# Side-chain changes in a minibinder for a MIP18 family protein

A phenylalanine on a helix, surrounded mostly by loops, is the landmark of this site on a bacterial MIP18 family-like domain-containing protein. Facing it is an 80-residue minibinder. All structures and binding outcomes here are computed, and none has been checked by experiment.

Target sequence: MEEKPGSNRPIWLSETTHPELSTELKTKLSEIVDPEIGFNIIQLGLVRNVTLDDERAIIKMILTTPFCPYGPSMLEETRVKAEEALGRPTSIDFGVDPWDFSMVEEGLMDDWGLY

Starting binder: SAADILRSQEITLKNARAFVKLGRRIARKDPDLRGDLREIQRLRRQIIRAFNAGDAARVFELDRRILRVFFGLVRKLRAQ

A model of the two together, with the target as the first chain:
């Protein structure tokens, strides 16, 4: 089996266009934890893309399962924290793409001696 | 769509296989976590059975449970 954490991690368009804001955004969004799993949305790779210009930002986000009872609150918390970090109106583009284990942040399991 | 639902179930099966493989590595390092490994193995068997029965809702319910157990096992290893 070839599946590894991090093999499908997201690379945001904003990392190219606004690298410093993207770093600040990742730090802020790392505060948002999935309460069933106990890891944050950045560690789980749930933020699939970020685009922004001078007027607004759009965050593409998914959930680990479509039946997550905490989904709506995590999406709204993400929107609010992103607006705070980016200083502009922000909306969530909720994706229905299925999450899988390869989306977990690269190195997360390596730091714990699992690989 | 029905294709999306099937794709999501197939990913749950793939992830469950990975969780058993990684759980064996963890339990080898810390035998006190073998109970968590057995729970992950049991949940994977239930996922396979639910998938073969066409019970997508059950597959997704079990997905939440196996994710919780696996990442709980990882957190326990971290705390040591």
């Amino acid at each position: 089996m070839e599946e590894k954490p991090g093999s499908n991690r997201p690379i945001w368009l904003s990392e190219t266009t606004h690298p410093e804001l993207s770093t600040e955004l990742k730090t802020k969004l790392s505060e948002i934890v999935d309460p069933e799993i106990g890891f944050n949305i950045i560690q789980l790779g749930l933020v699939r893309n970020v685009t922004l210009d001078d007027e607004r930002a759009i965050i593409k986000m998914i959930l680990t399962t479509p039946f997550c009872p905490y989904g709506p609150s995590m999406l709204e918390e993400t929107r609010v924290k992103a607006e705070e970090a980016l200083g502009r109106p922000t909306s969530i583009d909720f994706g229905v793409d299925p999450w899988d284990f390869s989306m977990v942040e690269e190195g997360l399991m390596d730091d714990w001696g699992l690989y | 769509s029905a294709a999306d639902i099937l794709r999501s179930q197939e990913i749950t099966l793939k992830n469950a296989r990975a969780f058993v493989k990684l759980g064996r590595r963890i339990a080898r390092k810390d035998p006190d976590l073998r109970g968590d490994l057995r729970e992950i193995q049991r949940l994977r068997r239930q996922i396979i059975r639910a998938f073969n029965a066409g019970d997508a809702a059950r597959v997704f319910e079990l997905d939440r449970r196996i994710l919780r157990v696996f990442f709980g096992l990882v957190r326990k290893l971290r705390a040591q």

That landmark is target Phe101, and the binder meets it with helices 1 and 3. Each variant changes the running best, which at first is the starting binder.

1. Phe19→Leu/Phe71→Tyr/Arg75→Trp alters both helices. Binder Phe19 touches target Phe101, Phe71 lies against target Ile37, Phe39 and Phe101, and Arg75 meets Phe39 and hydrogen-bonds to the Ile37 backbone. The predicted outcome for binding is a steep decline. No reliable bound structure emerges, so the blame cannot be divided among the changes.

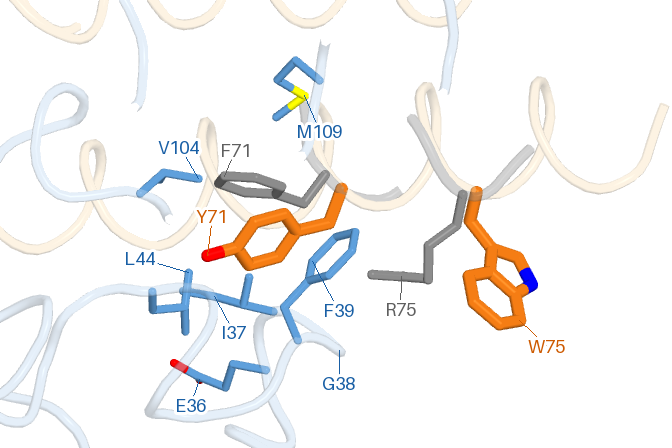
Phe71→Tyr and Arg75→Trp are overlaid on the earlier pose near target Ile37 and Phe39, with old side chains gray, new ones orange and target residues blue. The close-ups each come from a single predicted structure, whose polar contacts are dashed; the text counts only contacts that most of the models share.

2. Arg25→Asn shortens a helix 1 side chain that only grazes target Leu114 and Tyr115. Against the running best, predicted binding is about equivalent, and the change is not kept. The asparagine makes no lasting contact, suggesting that this position contributes little in this design.

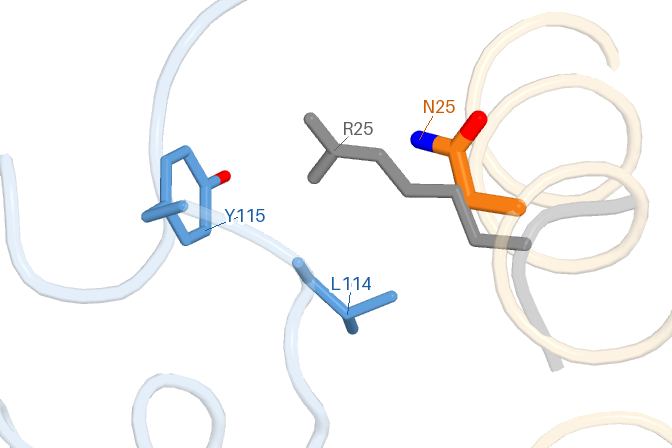
Arg25→Asn is shown with target Leu114 and Tyr115.

3. Asn15→Met/Phe71→Ile/Arg78→Tyr replaces the ring facing target Ile37, Phe39 and Phe101, along with two polar residues. Binder Asn15 touches target Asp100 and hydrogen-bonds to the Phe101 backbone, while Arg78 rests on target Trp112. Together, the changes give a predicted affinity that is severely compromised. The binder has no dependable placement. Losing the hydrogen bond or the ring could be responsible, but neither is tested alone here.

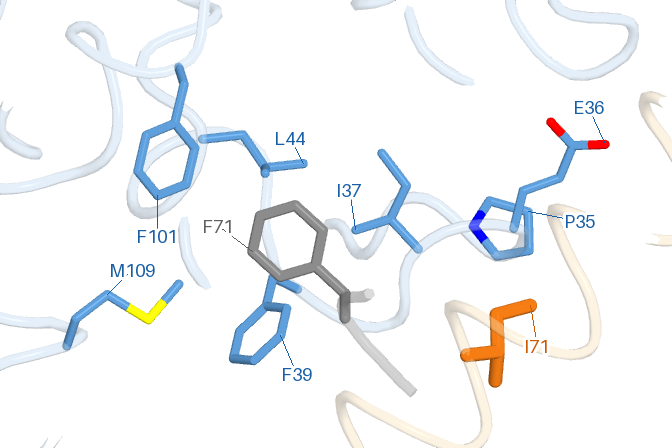
Phe71→Ile is overlaid on the earlier pose among target Ile37, Phe39 and Phe101.

4. Leu22→Glu puts an acid on helix 1, where the leucine touches target Phe101. The verdict is greatly improved binding in the prediction, and this becomes the running best. The glutamate still touches Phe101. Binder Ala18 now reaches that ring too, Phe19 meets target Trp99, and Arg25 hydrogen-bonds to the target Met109 backbone, while some contacts with target Trp112, Gly113 and Leu114 disappear. Glutamate may suit a partly exposed position, offering its methylene groups to the ring and its charge to water.

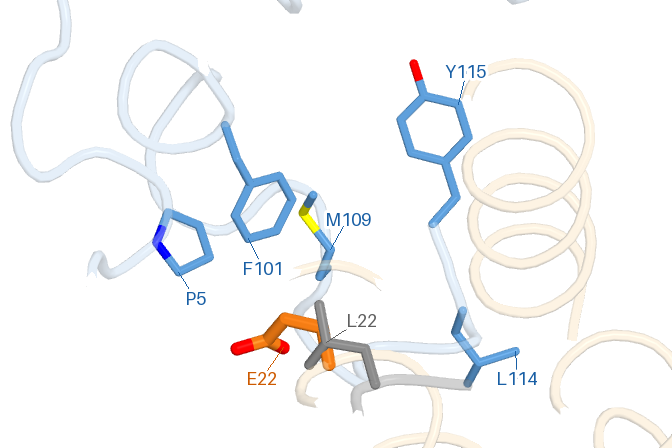
Leu22→Glu is shown with target Pro5, Phe101, Met109 and Tyr115.

5. Ile11→Gln makes a helix 1 position polar where it contacts target Pro98 and Asp100. The computed outcome for binding is an improvement, and the change is carried forward. Glutamine keeps those neighbors, adds target Trp99 and hydrogen-bonds to Asp100. Binder Lys14 also gains a salt bridge to Asp100, and Asn15 a hydrogen bond to the Trp99 backbone. An amide probably suits this acidic stretch because it can donate a hydrogen bond, which isoleucine's side chain cannot.

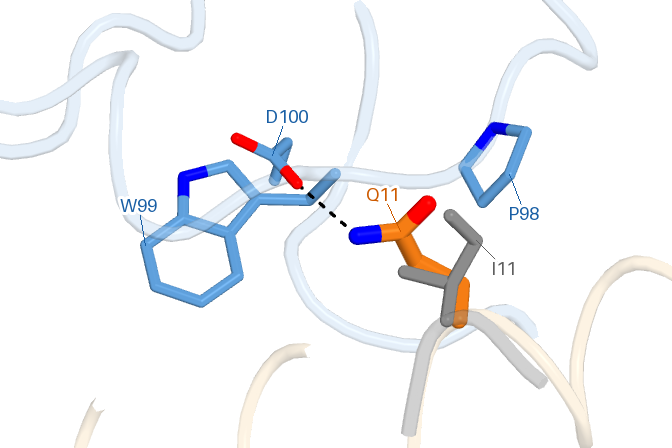
Ile11→Gln is shown beside target Pro98, Trp99 and Asp100.

6. Glu22→Leu restores leucine where the glutamate touches target Pro5 and Phe101. Compared with the running best, modelled binding is far weaker. Leucine contacts target Phe101 and Tyr115, and helix 1 regains its links to target Gly113 and Leu114, but binder Lys14 loses its salt bridges to target Glu3 and Asp100. Both directions of the swap favor glutamate, perhaps through how the whole helix sits.

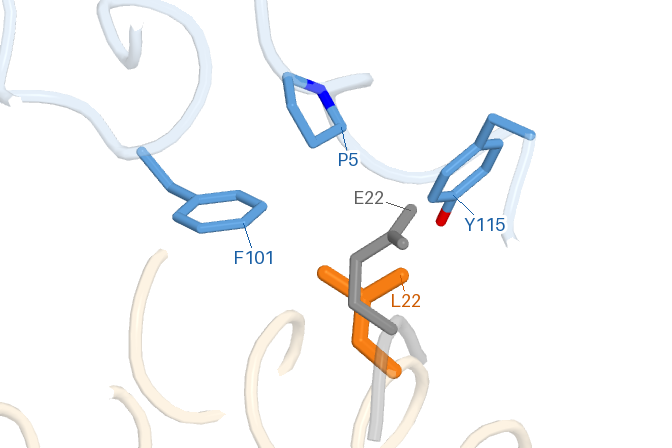
Glu22→Leu is shown with target Pro5, Phe101 and Tyr115.

7. Leu77→Glu adds a charge on helix 3, where the leucine lightly brushes target Met109, Asp111 and Trp112. It gives an expected affinity that is reduced. The glutamate finds no steady partner, and repulsion from Asp111 is a plausible cause.

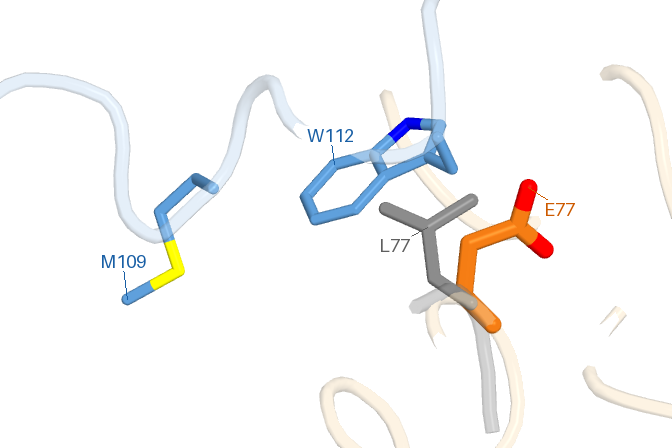
Leu77→Glu is shown near target Met109 and Trp112.

8. Asn15→Ser shortens a helix 1 residue that lies against target Trp99 and hydrogen-bonds to the backbone of Trp99 and Phe101. The predicted verdict is sharply reduced binding, with no trustworthy bound arrangement. Asparagine's amide can donate and accept hydrogen bonds through separate atoms, and serine's hydroxyl probably cannot span the same backbone groups.

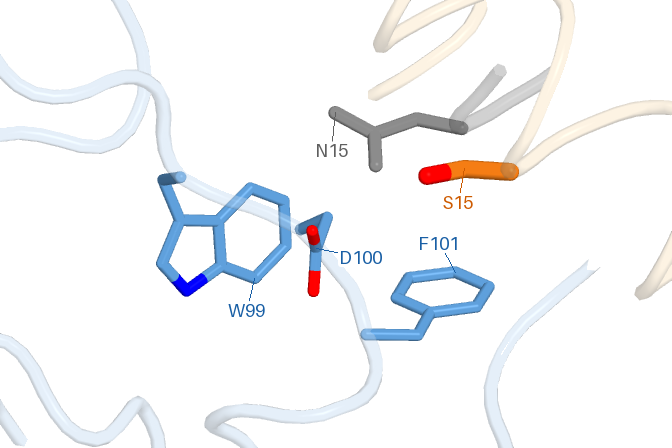
Asn15→Ser is shown with target Trp99, Asp100 and Phe101.

9. Lys21→Leu/Leu77→Phe/Arg78→Glu removes two positive charges and adds a ring. Binder Lys21 touches target Glu2, Leu77 skims target Met109, Asp111 and Trp112, and Arg78 meets target Phe39 and hydrogen-bonds to the target Leu108 backbone. The modelled outcome for binding is a large decline. Binder Leu21 has no stable contact, while Phe77 and Glu78 both settle on Trp112, the glutamate with a hydrogen bond. These gains apparently fail to make up for the lost contacts.

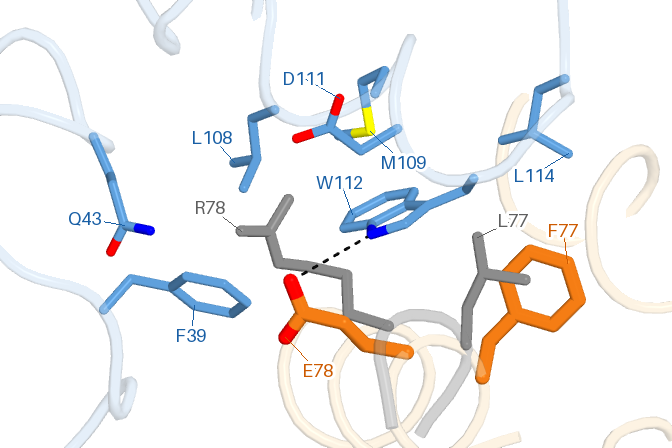
Arg78→Glu and Leu77→Phe are shown with target Phe39, Leu108 and Trp112.

10. Lys14→Asn/Glu22→Tyr/Val74→Trp replaces a lysine salt-bridged to target Glu3 and Asp100, the glutamate beside target Pro5 and Phe101, and a helix 3 valine touching target Phe39 and Met109. Set against the running best, binding is predicted to be much weaker. Both aromatics keep the old partners, and the tryptophan adds target Leu108. However, the salt bridges vanish and binder Arg78 lets go of Phe39 and Leu108. Lost charge pairing and crowding could both contribute.

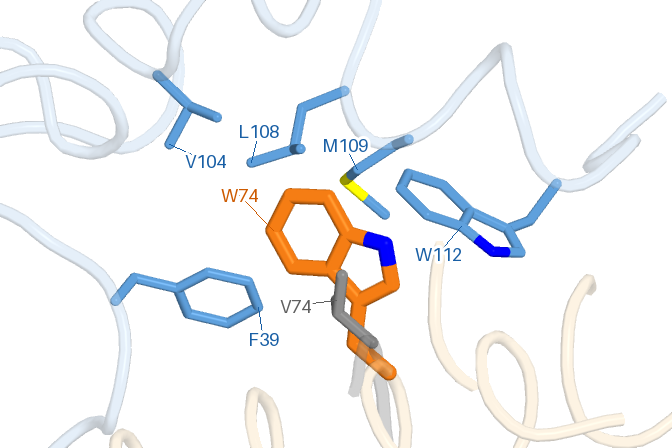
Val74→Trp is shown among target Phe39, Leu108 and Met109.

11. Leu77→Phe now comes alone, at the position loosely touching target Met109, Asp111 and Trp112. It leaves the computed affinity essentially conserved, and leucine stays. The ring rests on Asp111 without evident benefit. This suggests that the loss in variant 9 involves the changes at binder position 21, 78 or both.

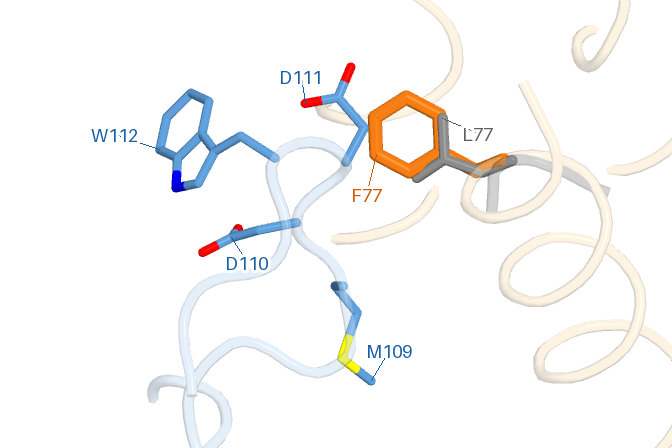
Leu77→Phe is shown beside target Met109, Asp111 and Trp112.

12. Ser8→His/Asp30→Phe/Asp63→His enlarges three peripheral residues. On helix 1, Ser8 just reaches target Pro66. Asp30, in a binder loop, has no regular partner, and Asp63 on helix 3 grazes target Thr64 and Thr65. The computed verdict is improved binding, and all three changes join the running best. Binder His8 contacts target Pro66 and Pro98 and hydrogen-bonds to the target Val96 backbone, Phe30 meets target Trp112, and His63 rests on Thr65. The rings seem to broaden the interface, though none can be credited individually.

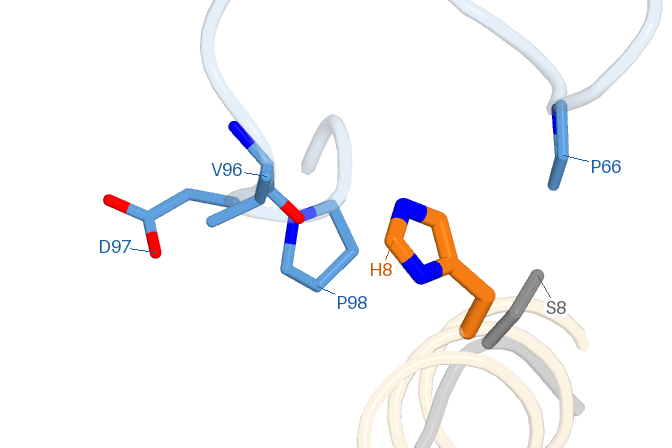
Ser8→His is shown with target Pro66, Val96 and Pro98.

13. Ala18→Asp/Phe71→Gly/Arg75→Glu acts on the middle of the interface. Binder Ala18 touches target Phe101, Phe71 nestles among target Ile37, Phe39, Leu44, Trp99 and Val104, and Arg75 holds Phe39 and the Ile37 backbone. The expected outcome for binding is a severe decline, and no convincing complex forms. Removing a ring and placing acids by hydrophobic surface could each be costly.

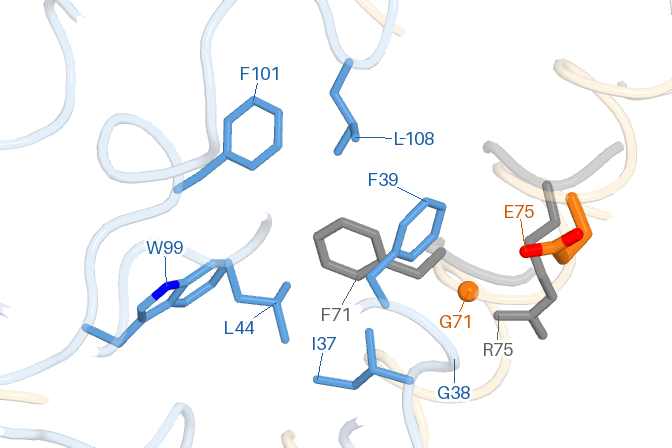
Phe71→Gly and Arg75→Glu are overlaid on the earlier pose near target Ile37, Phe39, Leu44 and Trp99.

14. Leu67→Gly removes a helix 3 side chain that contacts target Ile37 and Trp99. Relative to the running best, predicted binding is far weaker, and the binder cannot be placed with confidence. Glycine probably leaves a hydrophobic gap and may also loosen the helix.

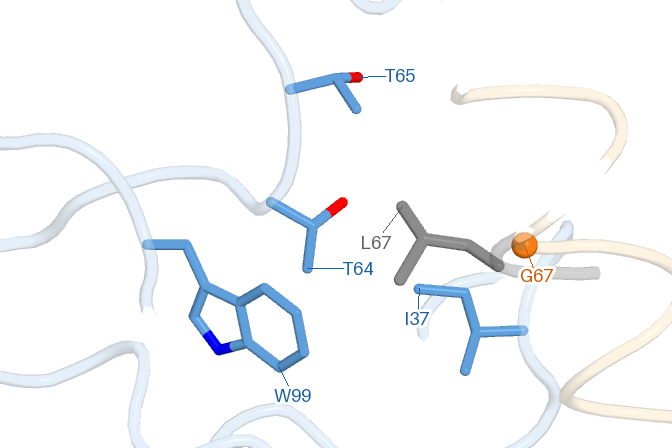
Leu67→Gly is overlaid on the earlier pose beside target Ile37 and Trp99.

15. Arg78→Ala trims a helix 3 residue that lies along target Phe39 and Trp112 and hydrogen-bonds to the target Leu108 backbone. It gives a modelled affinity that is diminished. Alanine keeps only the Trp112 contact, and binder Gln11 loses its hydrogen bond to target Asp100. Arginine's value likely lies in combining long reach with a hydrogen-bonding tip.

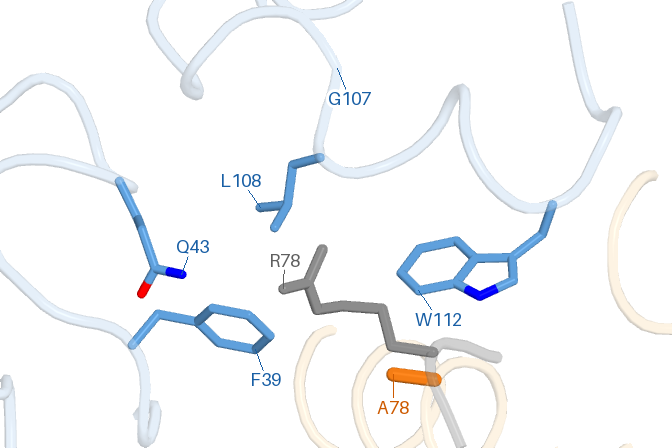
Arg78→Ala is shown with target Phe39, Leu108 and Trp112.

16. Arg7→Leu/Leu67→Lys/Leu77→Ala spans both helices. Binder Arg7 forms a salt bridge with target Asp97, Leu67 touches target Ile37 and Trp99, and Leu77 now sits against target Met109 and Trp112. The verdict from the prediction is reduced binding. Leu7 trades the salt bridge for contact with target Pro98, and Ala77 retains only Trp112. Lys67 loses Trp99 but keeps Ile37 and hydrogen-bonds to target Thr64 and Thr65. Its long chain may partly stand in for leucine, which would explain a milder loss than with glycine.

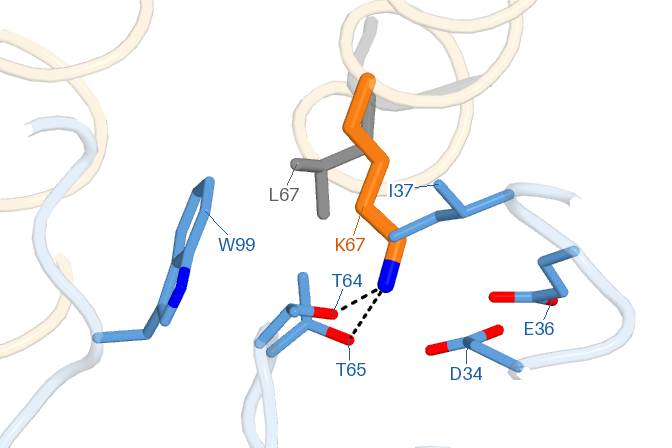
Leu67→Lys is shown among target Ile37, Thr64, Thr65 and Trp99.

17. Phe60→Val shrinks a helix 3 residue lying against target Pro66 and Phe67. The predicted outcome for binding is a large decline. Valine reaches only Phe67, and across the interface binder Asn15 loses its hydrogen bond to the target Phe101 backbone. The broad ring may help hold the whole binder in position.

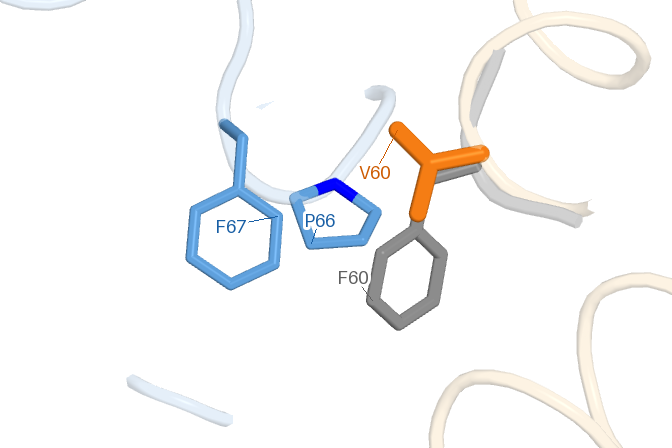
Phe60→Val is shown beside target Pro66 and Phe67.

The best design overall is variant 12, which carries Ser8→His/Ile11→Gln/Leu22→Glu/Asp30→Phe/Asp63→His and is predicted to bind far better than the starting binder.

Final binder: SAADILRHQEQTLKNARAFVKEGRRIARKFPDLRGDLREIQRLRRQIIRAFNAGDAARVFELHRRILRVFFGLVRKLRAQ

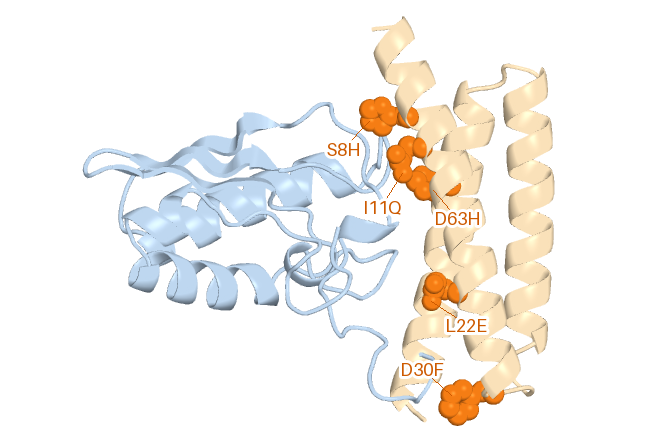
The final complex is shown with the target pale blue, the binder pale orange and the side chains that differ from the start as orange spheres.

The predictions favor a hydrophobic face on binder helix 3, with Phe60 against target Pro66 and Phe67, and Leu67 against target Ile37 and Trp99. Shrinking either is heavily penalized. Binder Phe71, in the patch around target Phe39, probably belongs with them, although it is only ever changed alongside other residues. Farther along, binder Arg78 is preferred for its apparent ability to reach the target Leu108 backbone.

On helix 1, the predictions favor polar side chains that also pack: Gln11 by target Asp100, Asn15 bridging the backbone of target Trp99 and Phe101, and Glu22 beside the Phe101 ring. At the rim, binder His8, Phe30 and His63 help as a group. The predictions discourage serine at binder position 15, leucine at 22 and glutamate at 77, so the choice between polar and hydrophobic has to be made position by position.